The surface this binder covers on its target, a VRR-NUC domain-containing protein, is a short strand flanked by helices and loops. It offers a mixture of aromatic, aliphatic and charged side chains.

Target sequence: MKSREAQEQAVVISWCKMQENIYPALKNIYAIPNGGYRNKIEAKNLKLQGVKSGVPDLHLAYPNSFYHGLYIEMKWGKNKPTENQEDWIKRLSAVGYKCEVCWSSEEGIEVIKQYLGIK

The binder is a nanobody (VHH), which starts as: QLQLQESGPGLVKPSETLSLTCTVSGGSVSNINYDWGWIRQPPGKGLEWIGHIDQRGFPIYNPSLENRVTISVDTSKNQFSLKLSSVTAADTAVYYCARRDITSREYDHRGQGTLVTVSS

In silico complex, binder last:
Amino acid sequence: MKSREAQEQAVVISWCKMQENIYPALKNIYAIPNGGYRNKIEAKNLKLQGVKSGVPDLHLAYPNSFYHGLYIEMKWGKNKPTENQEDWIKRLSAVGYKCEVCWSSEEGIEVIKQYLGIK
Amino acid sequence: QLQLQESGPGLVKPSETLSLTCTVSGGSVSNINYDWGWIRQPPGKGLEWIGHIDQRGFPIYNPSLENRVTISVDTSKNQFSLKLSSVTAADTAVYYCARRDITSREYDHRGQGTLVTVSS
């Protein structure tokens, strides 16, 4: 069973795909892999290839007039960002990315809409 | 040490614009770790989030209010503000300004609140 965070993230991505012909900027959203379970050899190889833990779950690679792009960390319930995730959020924010933490697909979609200025 | 203080008129006529300012002391509205927000509590109801603004001046609003709300930040005065246009009696509430941690999303400091009454 996929986690509830993953289910909510999938709803955000599905909404973006349904709307991308109307709002082409939505074509620029993608998920950043943050490691899921794999055998130890795969995990080492992915780390050598540059996969890093704690990076926000989603990146919308499209600028607005304030920021170079939008990162979204997906959460559920009372879960909070880890210290590693907080560090990523602070570093990305310091270099001009908007970072948001969202506890539902509805919040994630709304953040994307307001970031892009769309309805 | 950090203090947030709401200021502005306590009485606003219907159809006019409600305008409030939050003055921050013991901290800075330019701190990249925080957003600055407005919440309200109508009489006998729960808290309603209005919106927040970051240090770059980028706002995010409650969708139910977004066509009437403007939040702005003035870093030179260490203040942020709320304007809510076209008010009705339903906008009567205690209004609070608050600091939001960008990683936890929690409001960790809140002003004392100011009652704004919309009445002719």

All structures and outcomes here are computed predictions, and none has been tested in the laboratory. Residues are numbered sequentially along each chain, not by an antibody scheme. Each step makes one or more substitutions in the incumbent, the best binder so far, and is judged against it.

Step 1 changes aspartate 54 to lysine in CDR2, the second of the nanobody's three binding loops. The aspartate forms a salt bridge with target Lys98, and both hydrogen-bonds to and rests against target Tyr67. Computed binding goes down sharply, and the variant cannot be placed reliably on the target. The likely reason is that reversing the charge turns attraction to Lys98 into repulsion.

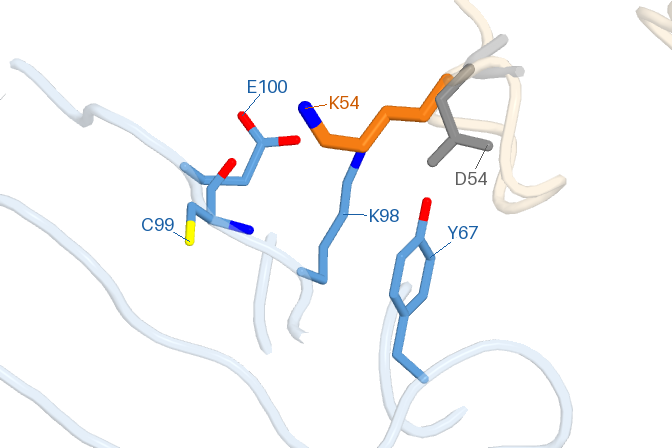
Aspartate 54 to lysine, overlaid on the earlier pose near target Tyr67, Lys98 and Glu100, with the old side chain gray, the new one orange and target residues blue. These views use one predicted model apiece and draw its polar contacts as dashes; only those that persist from model to model count as bonds in the text.

Step 2 changes arginine 56 to isoleucine and phenylalanine 58 to leucine, both in CDR2. The arginine hydrogen-bonds to the backbone of target Phe66 and leans on Tyr67, while the phenylalanine nestles among target Phe66, Tyr67, Lys98 and Tyr115. The result is a large predicted loss, with no dependable pose. Losing either the hydrogen bond or the ring could be responsible.

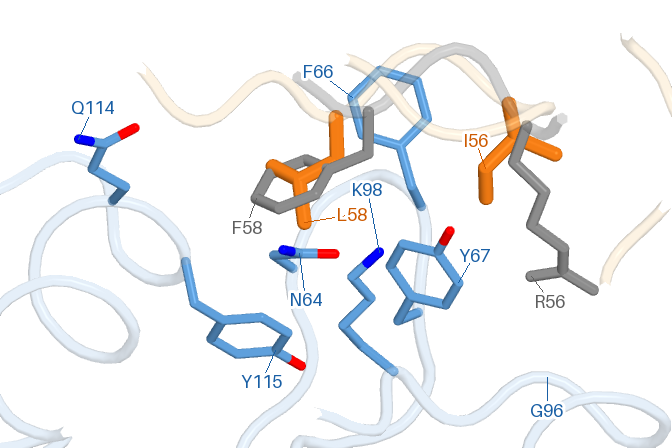
Arginine 56 to isoleucine and phenylalanine 58 to leucine, beside target Phe66, Tyr67, Lys98 and Tyr115.

Step 3 changes isoleucine 32 to threonine in CDR1 and threonine 103 to glutamate in CDR3. Both old residues lie against one target helix, the first at Ala94 and the second at Glu86 and Ile89. Predicted affinity decreases greatly, and the binder's position becomes uncertain. A negative charge beside target Glu86 may be unfavorable, though its effect cannot be separated from that of removing the isoleucine.

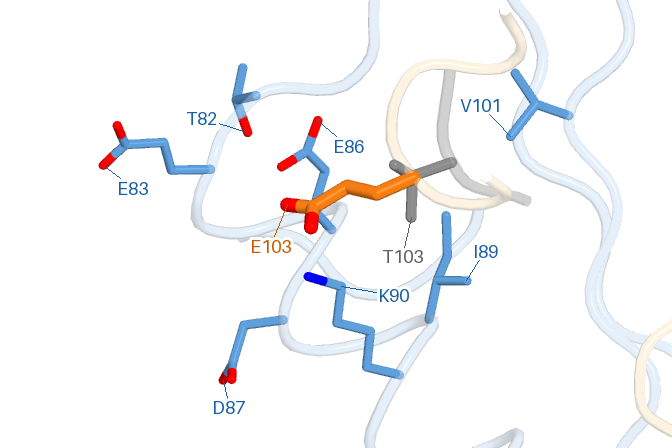
Threonine 103 to glutamate, overlaid on the earlier pose near target Glu86, Ile89 and Lys90.

Step 4 changes valine 29 to isoleucine in CDR1 and proline 59 to alanine in CDR2. The valine has no consistent target contact, and the proline only grazes target Gln114. This variant is predicted to bind far better and becomes the incumbent. The new residues touch no more than the old ones, but binder Asp35 gains a salt bridge with target Lys98, and binder Phe58 now reaches target Gln114. The benefit may be indirect, through how the loops settle, and neither substitution can be credited alone.

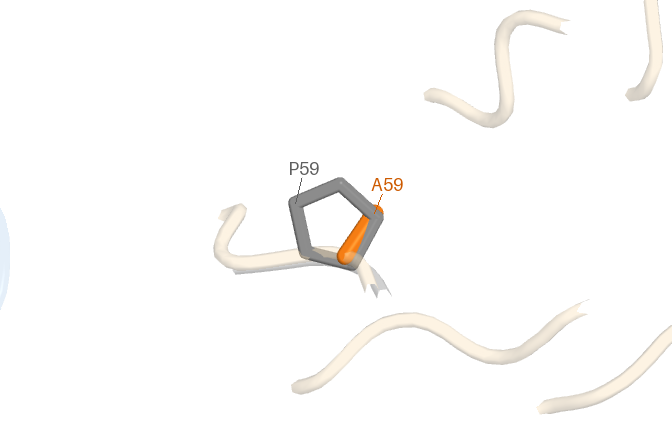
Proline 59 to alanine, with no target residue near enough to draw.

Step 5 changes isoleucine 32 to aspartate and phenylalanine 58 to valine. The isoleucine touches target Ala94, and the ring meets target Phe66, Tyr67, Lys98, Gln114 and Tyr115. Computed binding goes down steeply, leaving no trustworthy pose. Both substitutions remove nonpolar surface, and valine is probably too small to fill the ring's place.

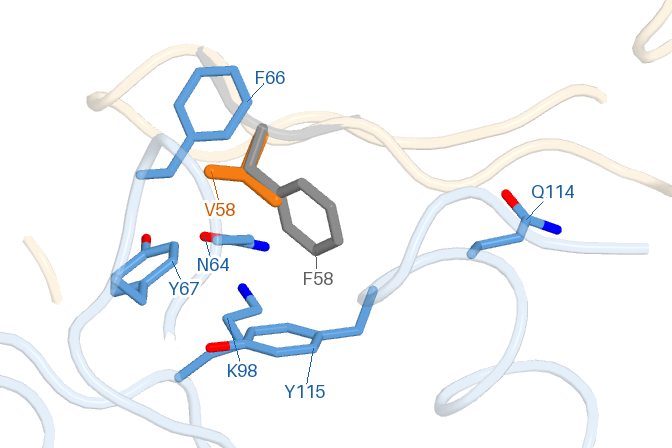
Phenylalanine 58 to valine, overlaid on the earlier pose among target Phe66, Tyr67, Lys98 and Tyr115.

Step 6 changes isoleucine 32 to proline and, in CDR2, glycine 57 to arginine. The isoleucine rests on target Ala94, and the glycine brushes target Phe66. The variant is predicted to bind worse. The proline only skims target Ser93 and the arginine makes little contact with Phe66, although binder Asn33 picks up packing against target Lys90. Losing the Ala94 contact or the glycine's flexibility could explain the decline.

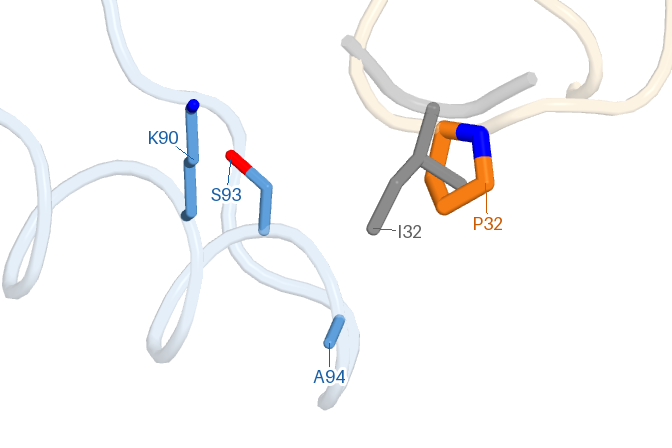
Isoleucine 32 to proline, near target Lys90, Ser93 and Ala94.

Step 7 changes arginine 56 to aspartate. The arginine lies against target Phe66 and Tyr67 and hydrogen-bonds to the Phe66 backbone. Predicted affinity decreases sharply, and no reliable arrangement emerges. Aspartate is short and cannot donate a hydrogen bond to a backbone carbonyl, so it probably forfeits both the bond and the packing.

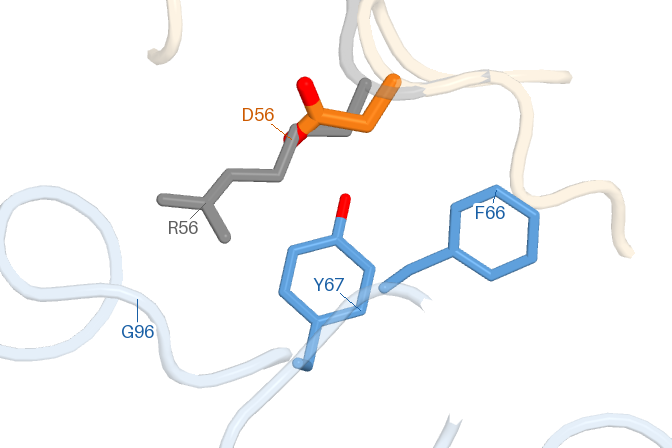
Arginine 56 to aspartate, near target Phe66, Tyr67 and Gly96.

Step 8 changes aspartate 54 to glycine, at the position that engages target Tyr67 and Lys98. This brings a predicted loss. The glycine makes no lasting target contact, while binder Ile60 comes to touch target Glu100. The drop is milder than with lysine, which suggests that removing the aspartate's interactions has one cost and adding a long, positive side chain has another.

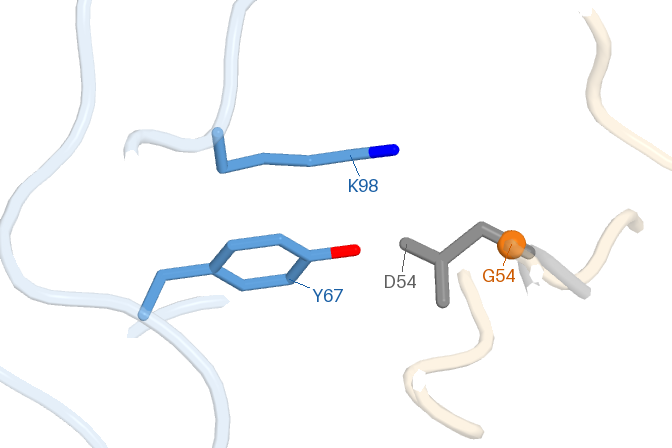
Aspartate 54 to glycine, beside target Tyr67 and Lys98.

Step 9 changes glutamate 106 to aspartate in CDR3, where the glutamate forms a salt bridge with target Lys80. Computed binding is essentially unchanged, and the incumbent stays. The aspartate makes the same bridge, so this pairing seems to tolerate a shorter side chain.

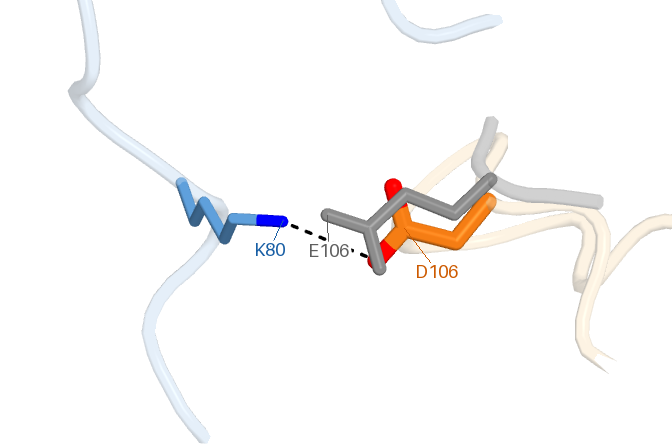
Glutamate 106 to aspartate, beside target Lys80.

Step 10 changes phenylalanine 58 to histidine and threonine 103 to methionine. The phenylalanine sits in the target's aromatic cluster of Phe66, Tyr67 and Tyr115, and the threonine touches target Glu86 and Ile89. The pair is predicted to bind far worse, and its placement is unresolved. Histidine may be too polar for the cluster, or methionine too long for the space by the helix.

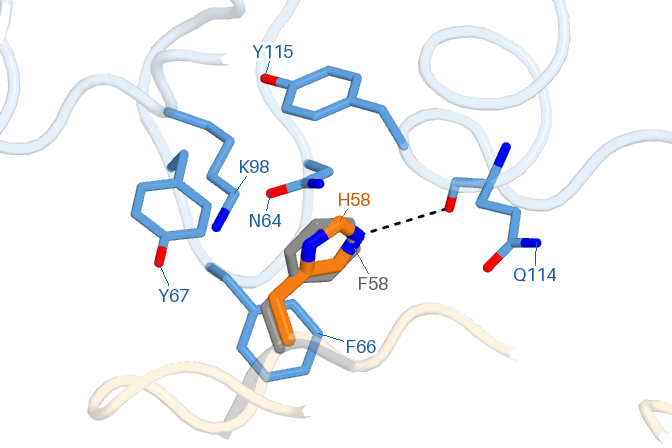
Phenylalanine 58 to histidine, among target Phe66, Tyr67, Lys98 and Tyr115.

Step 11 changes aspartate 35 to tyrosine in CDR1. The aspartate faces the target's strand, pairing with Lys98 but lying near the like-charged Glu100. Predicted affinity increases, making this the incumbent. The tyrosine lies against Lys98 and hydrogen-bonds to it, to Glu100 and to the backbone of target Cys99, so it probably helps by replacing a repulsion with favorable contacts.

The rest of the interface shifts too. Target Lys90 gains packing from binder Asn33 and a salt bridge from binder Asp101. Binder Ile60 loosens from target Gln114, and binder Arg100 and Glu106 lose their bridges to target Glu100 and Lys80, respectively.

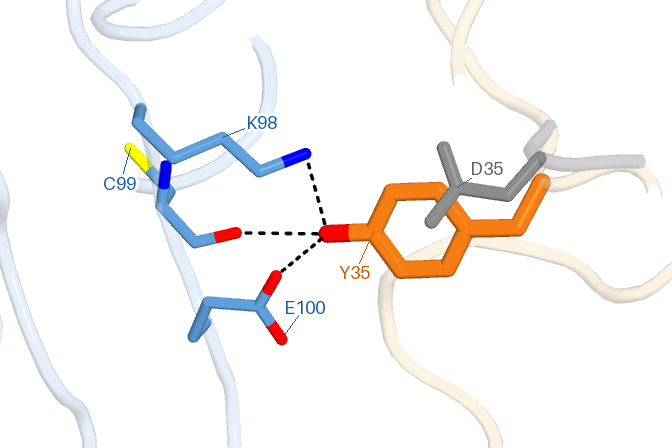
Aspartate 35 to tyrosine, facing target Lys98, Cys99 and Glu100.

Step 12 changes tyrosine 35 to threonine and, in CDR2, isoleucine 60 to histidine. The tyrosine bonds to the target strand, while the isoleucine lightly touches target Glu100, Val111 and Gln114. A large predicted loss follows, without a credible pose. Threonine may not reach the strand, and histidine may be a poor neighbor for Val111.

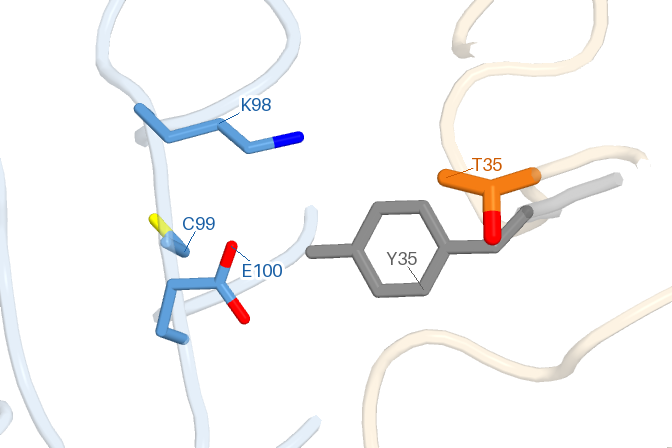
Tyrosine 35 to threonine, facing target Lys98, Cys99 and Glu100.

Step 13 changes isoleucine 60 to leucine and, in CDR3, aspartate 101 to glutamate. The isoleucine only grazes target Glu100, Val111 and Gln114, and the aspartate pairs with target Lys90. Computed binding goes up, and both substitutions are carried forward. The leucine settles against Val111 and Gln114, whereas the glutamate has no persistent target contact. Binder Asn33 leaves Lys90, and binder Tyr35 loses its bond to target Cys99. A better fit from leucine's different branching is plausible, but no variant isolates it.

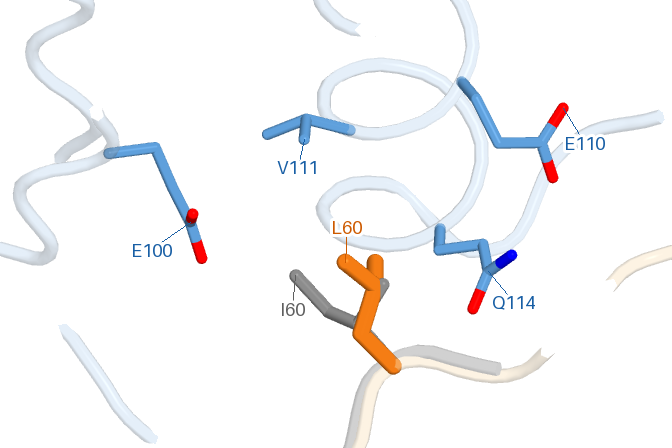
Isoleucine 60 to leucine, near target Glu100, Glu110, Val111 and Gln114.

Step 14 changes alanine 59 to asparagine, at a position that just brushes target Gln114. Predicted affinity decreases. The asparagine makes the same faint contact, and binder Tyr35 even regains its bond to the backbone of target Cys99. The contacts do not explain this result.

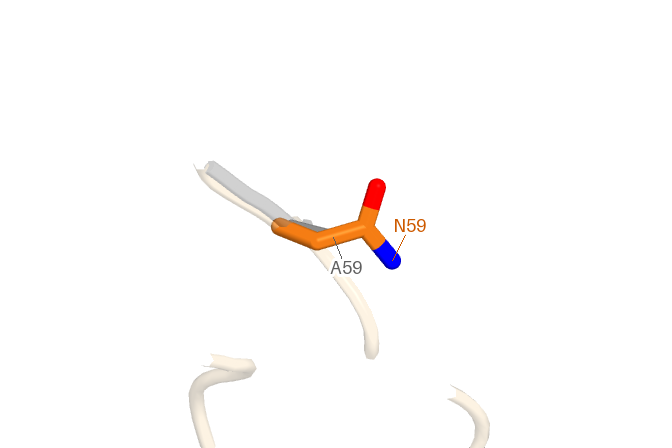
Alanine 59 to asparagine, with no target residue near enough to draw.

Step 15 changes aspartate 54 to leucine and threonine 103 to histidine. The aspartate bonds to target Tyr67 and Lys98, and the threonine rests on target Glu86 and Ile89. The variant is predicted to bind much worse and cannot be positioned with confidence. Leucine can make neither polar interaction, which fits the earlier losses at position 54, and the bulkier histidine may add to the cost.

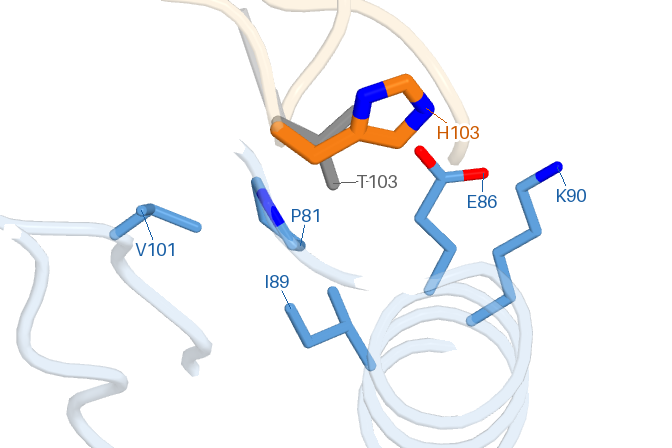
Threonine 103 to histidine, near target Glu86, Ile89 and Lys90.

Step 16 changes tyrosine 35 to glutamine. The tyrosine now hydrogen-bonds to target Lys98 and Glu100 and lies along Lys98. Predicted affinity holds about level, so the incumbent keeps its tyrosine. The glutamine retains only the bond to Glu100, while binder Asn33 returns to target Lys90. A ring therefore seems dispensable here.

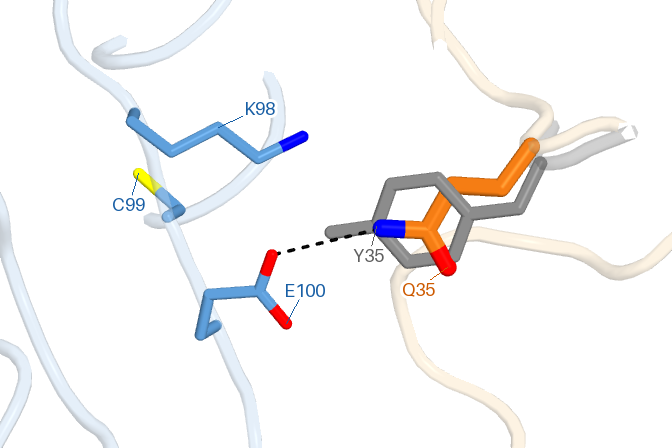
Tyrosine 35 to glutamine, facing target Lys98, Cys99 and Glu100.

Step 17 changes tyrosine 35 to phenylalanine, removing the hydroxyl from the residue that bonds to target Lys98 and Glu100. Computed binding goes down. The ring touches both residues but hydrogen-bonds to neither, and binder Phe58 loses its packing against target Gln114. Taken with the glutamine result, this suggests that a hydrogen bond to Glu100 matters more than aromatic packing.

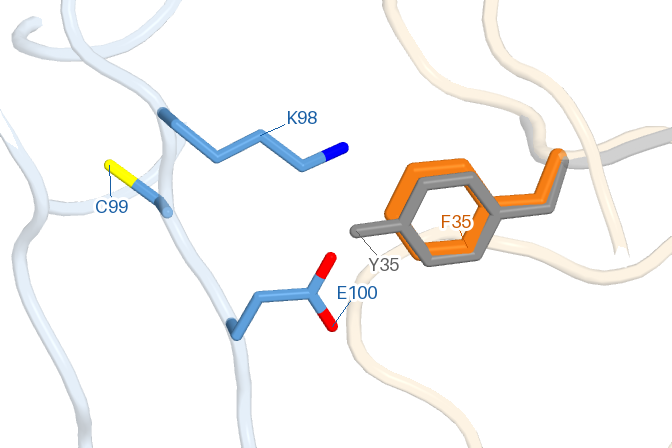
Tyrosine 35 to phenylalanine, facing target Lys98, Cys99 and Glu100.

The best design overall is the incumbent from step 13, which carries Ile29, Tyr35, Ala59, Leu60 and Glu101. It is predicted to bind far better than the starting nanobody, and its interface is modelled with confidence.

Final sequence: QLQLQESGPGLVKPSETLSLTCTVSGGSISNINYYWGWIRQPPGKGLEWIGHIDQRGFALYNPSLENRVTISVDTSKNQFSLKLSSVTAADTAVYYCARREITSREYDHRGQGTLVTVSS

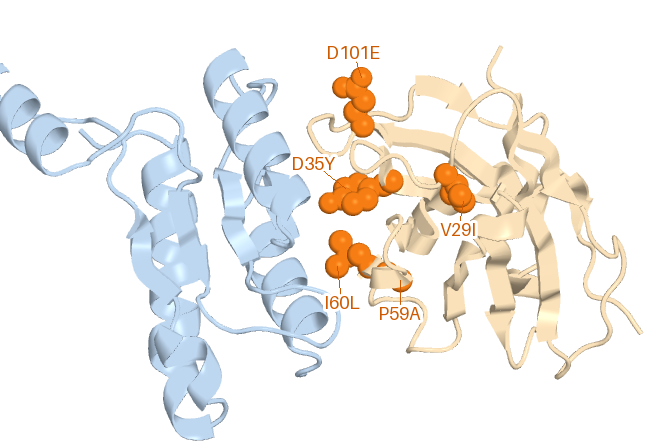
The whole final complex, with the target pale blue, the binder pale orange and the side chains that differ from the start as orange spheres.

Against this target, the predictions favor an interface centered on CDR2. Binder position 54 suits an aspartate that engages target Tyr67 and Lys98, and position 56 an arginine that reaches the backbone of target Phe66. Phenylalanine at 58 fills the aromatic cluster, although its replacements all come paired with other substitutions. In CDR1, position 35 favors a neutral hydrogen-bond donor long enough to reach target Glu100, such as tyrosine or glutamine.

Around this core, paired substitutions support a binder with leucine at 60 against target Val111 and Gln114, a compact threonine at 103 against target Glu86 and Ile89, and Ile29 together with Ala59. Binder Tyr61, Pro63 and Arg105 also contact the target, but their importance is untested.

The predictions disfavor removing or reversing the charge at binder position 54, aspartate at 56, aspartate or phenylalanine at 35, and asparagine at 59. Replacing binder Ile32, Phe58 or Thr103 also calls for caution, since every variant that does so is predicted to bind worse.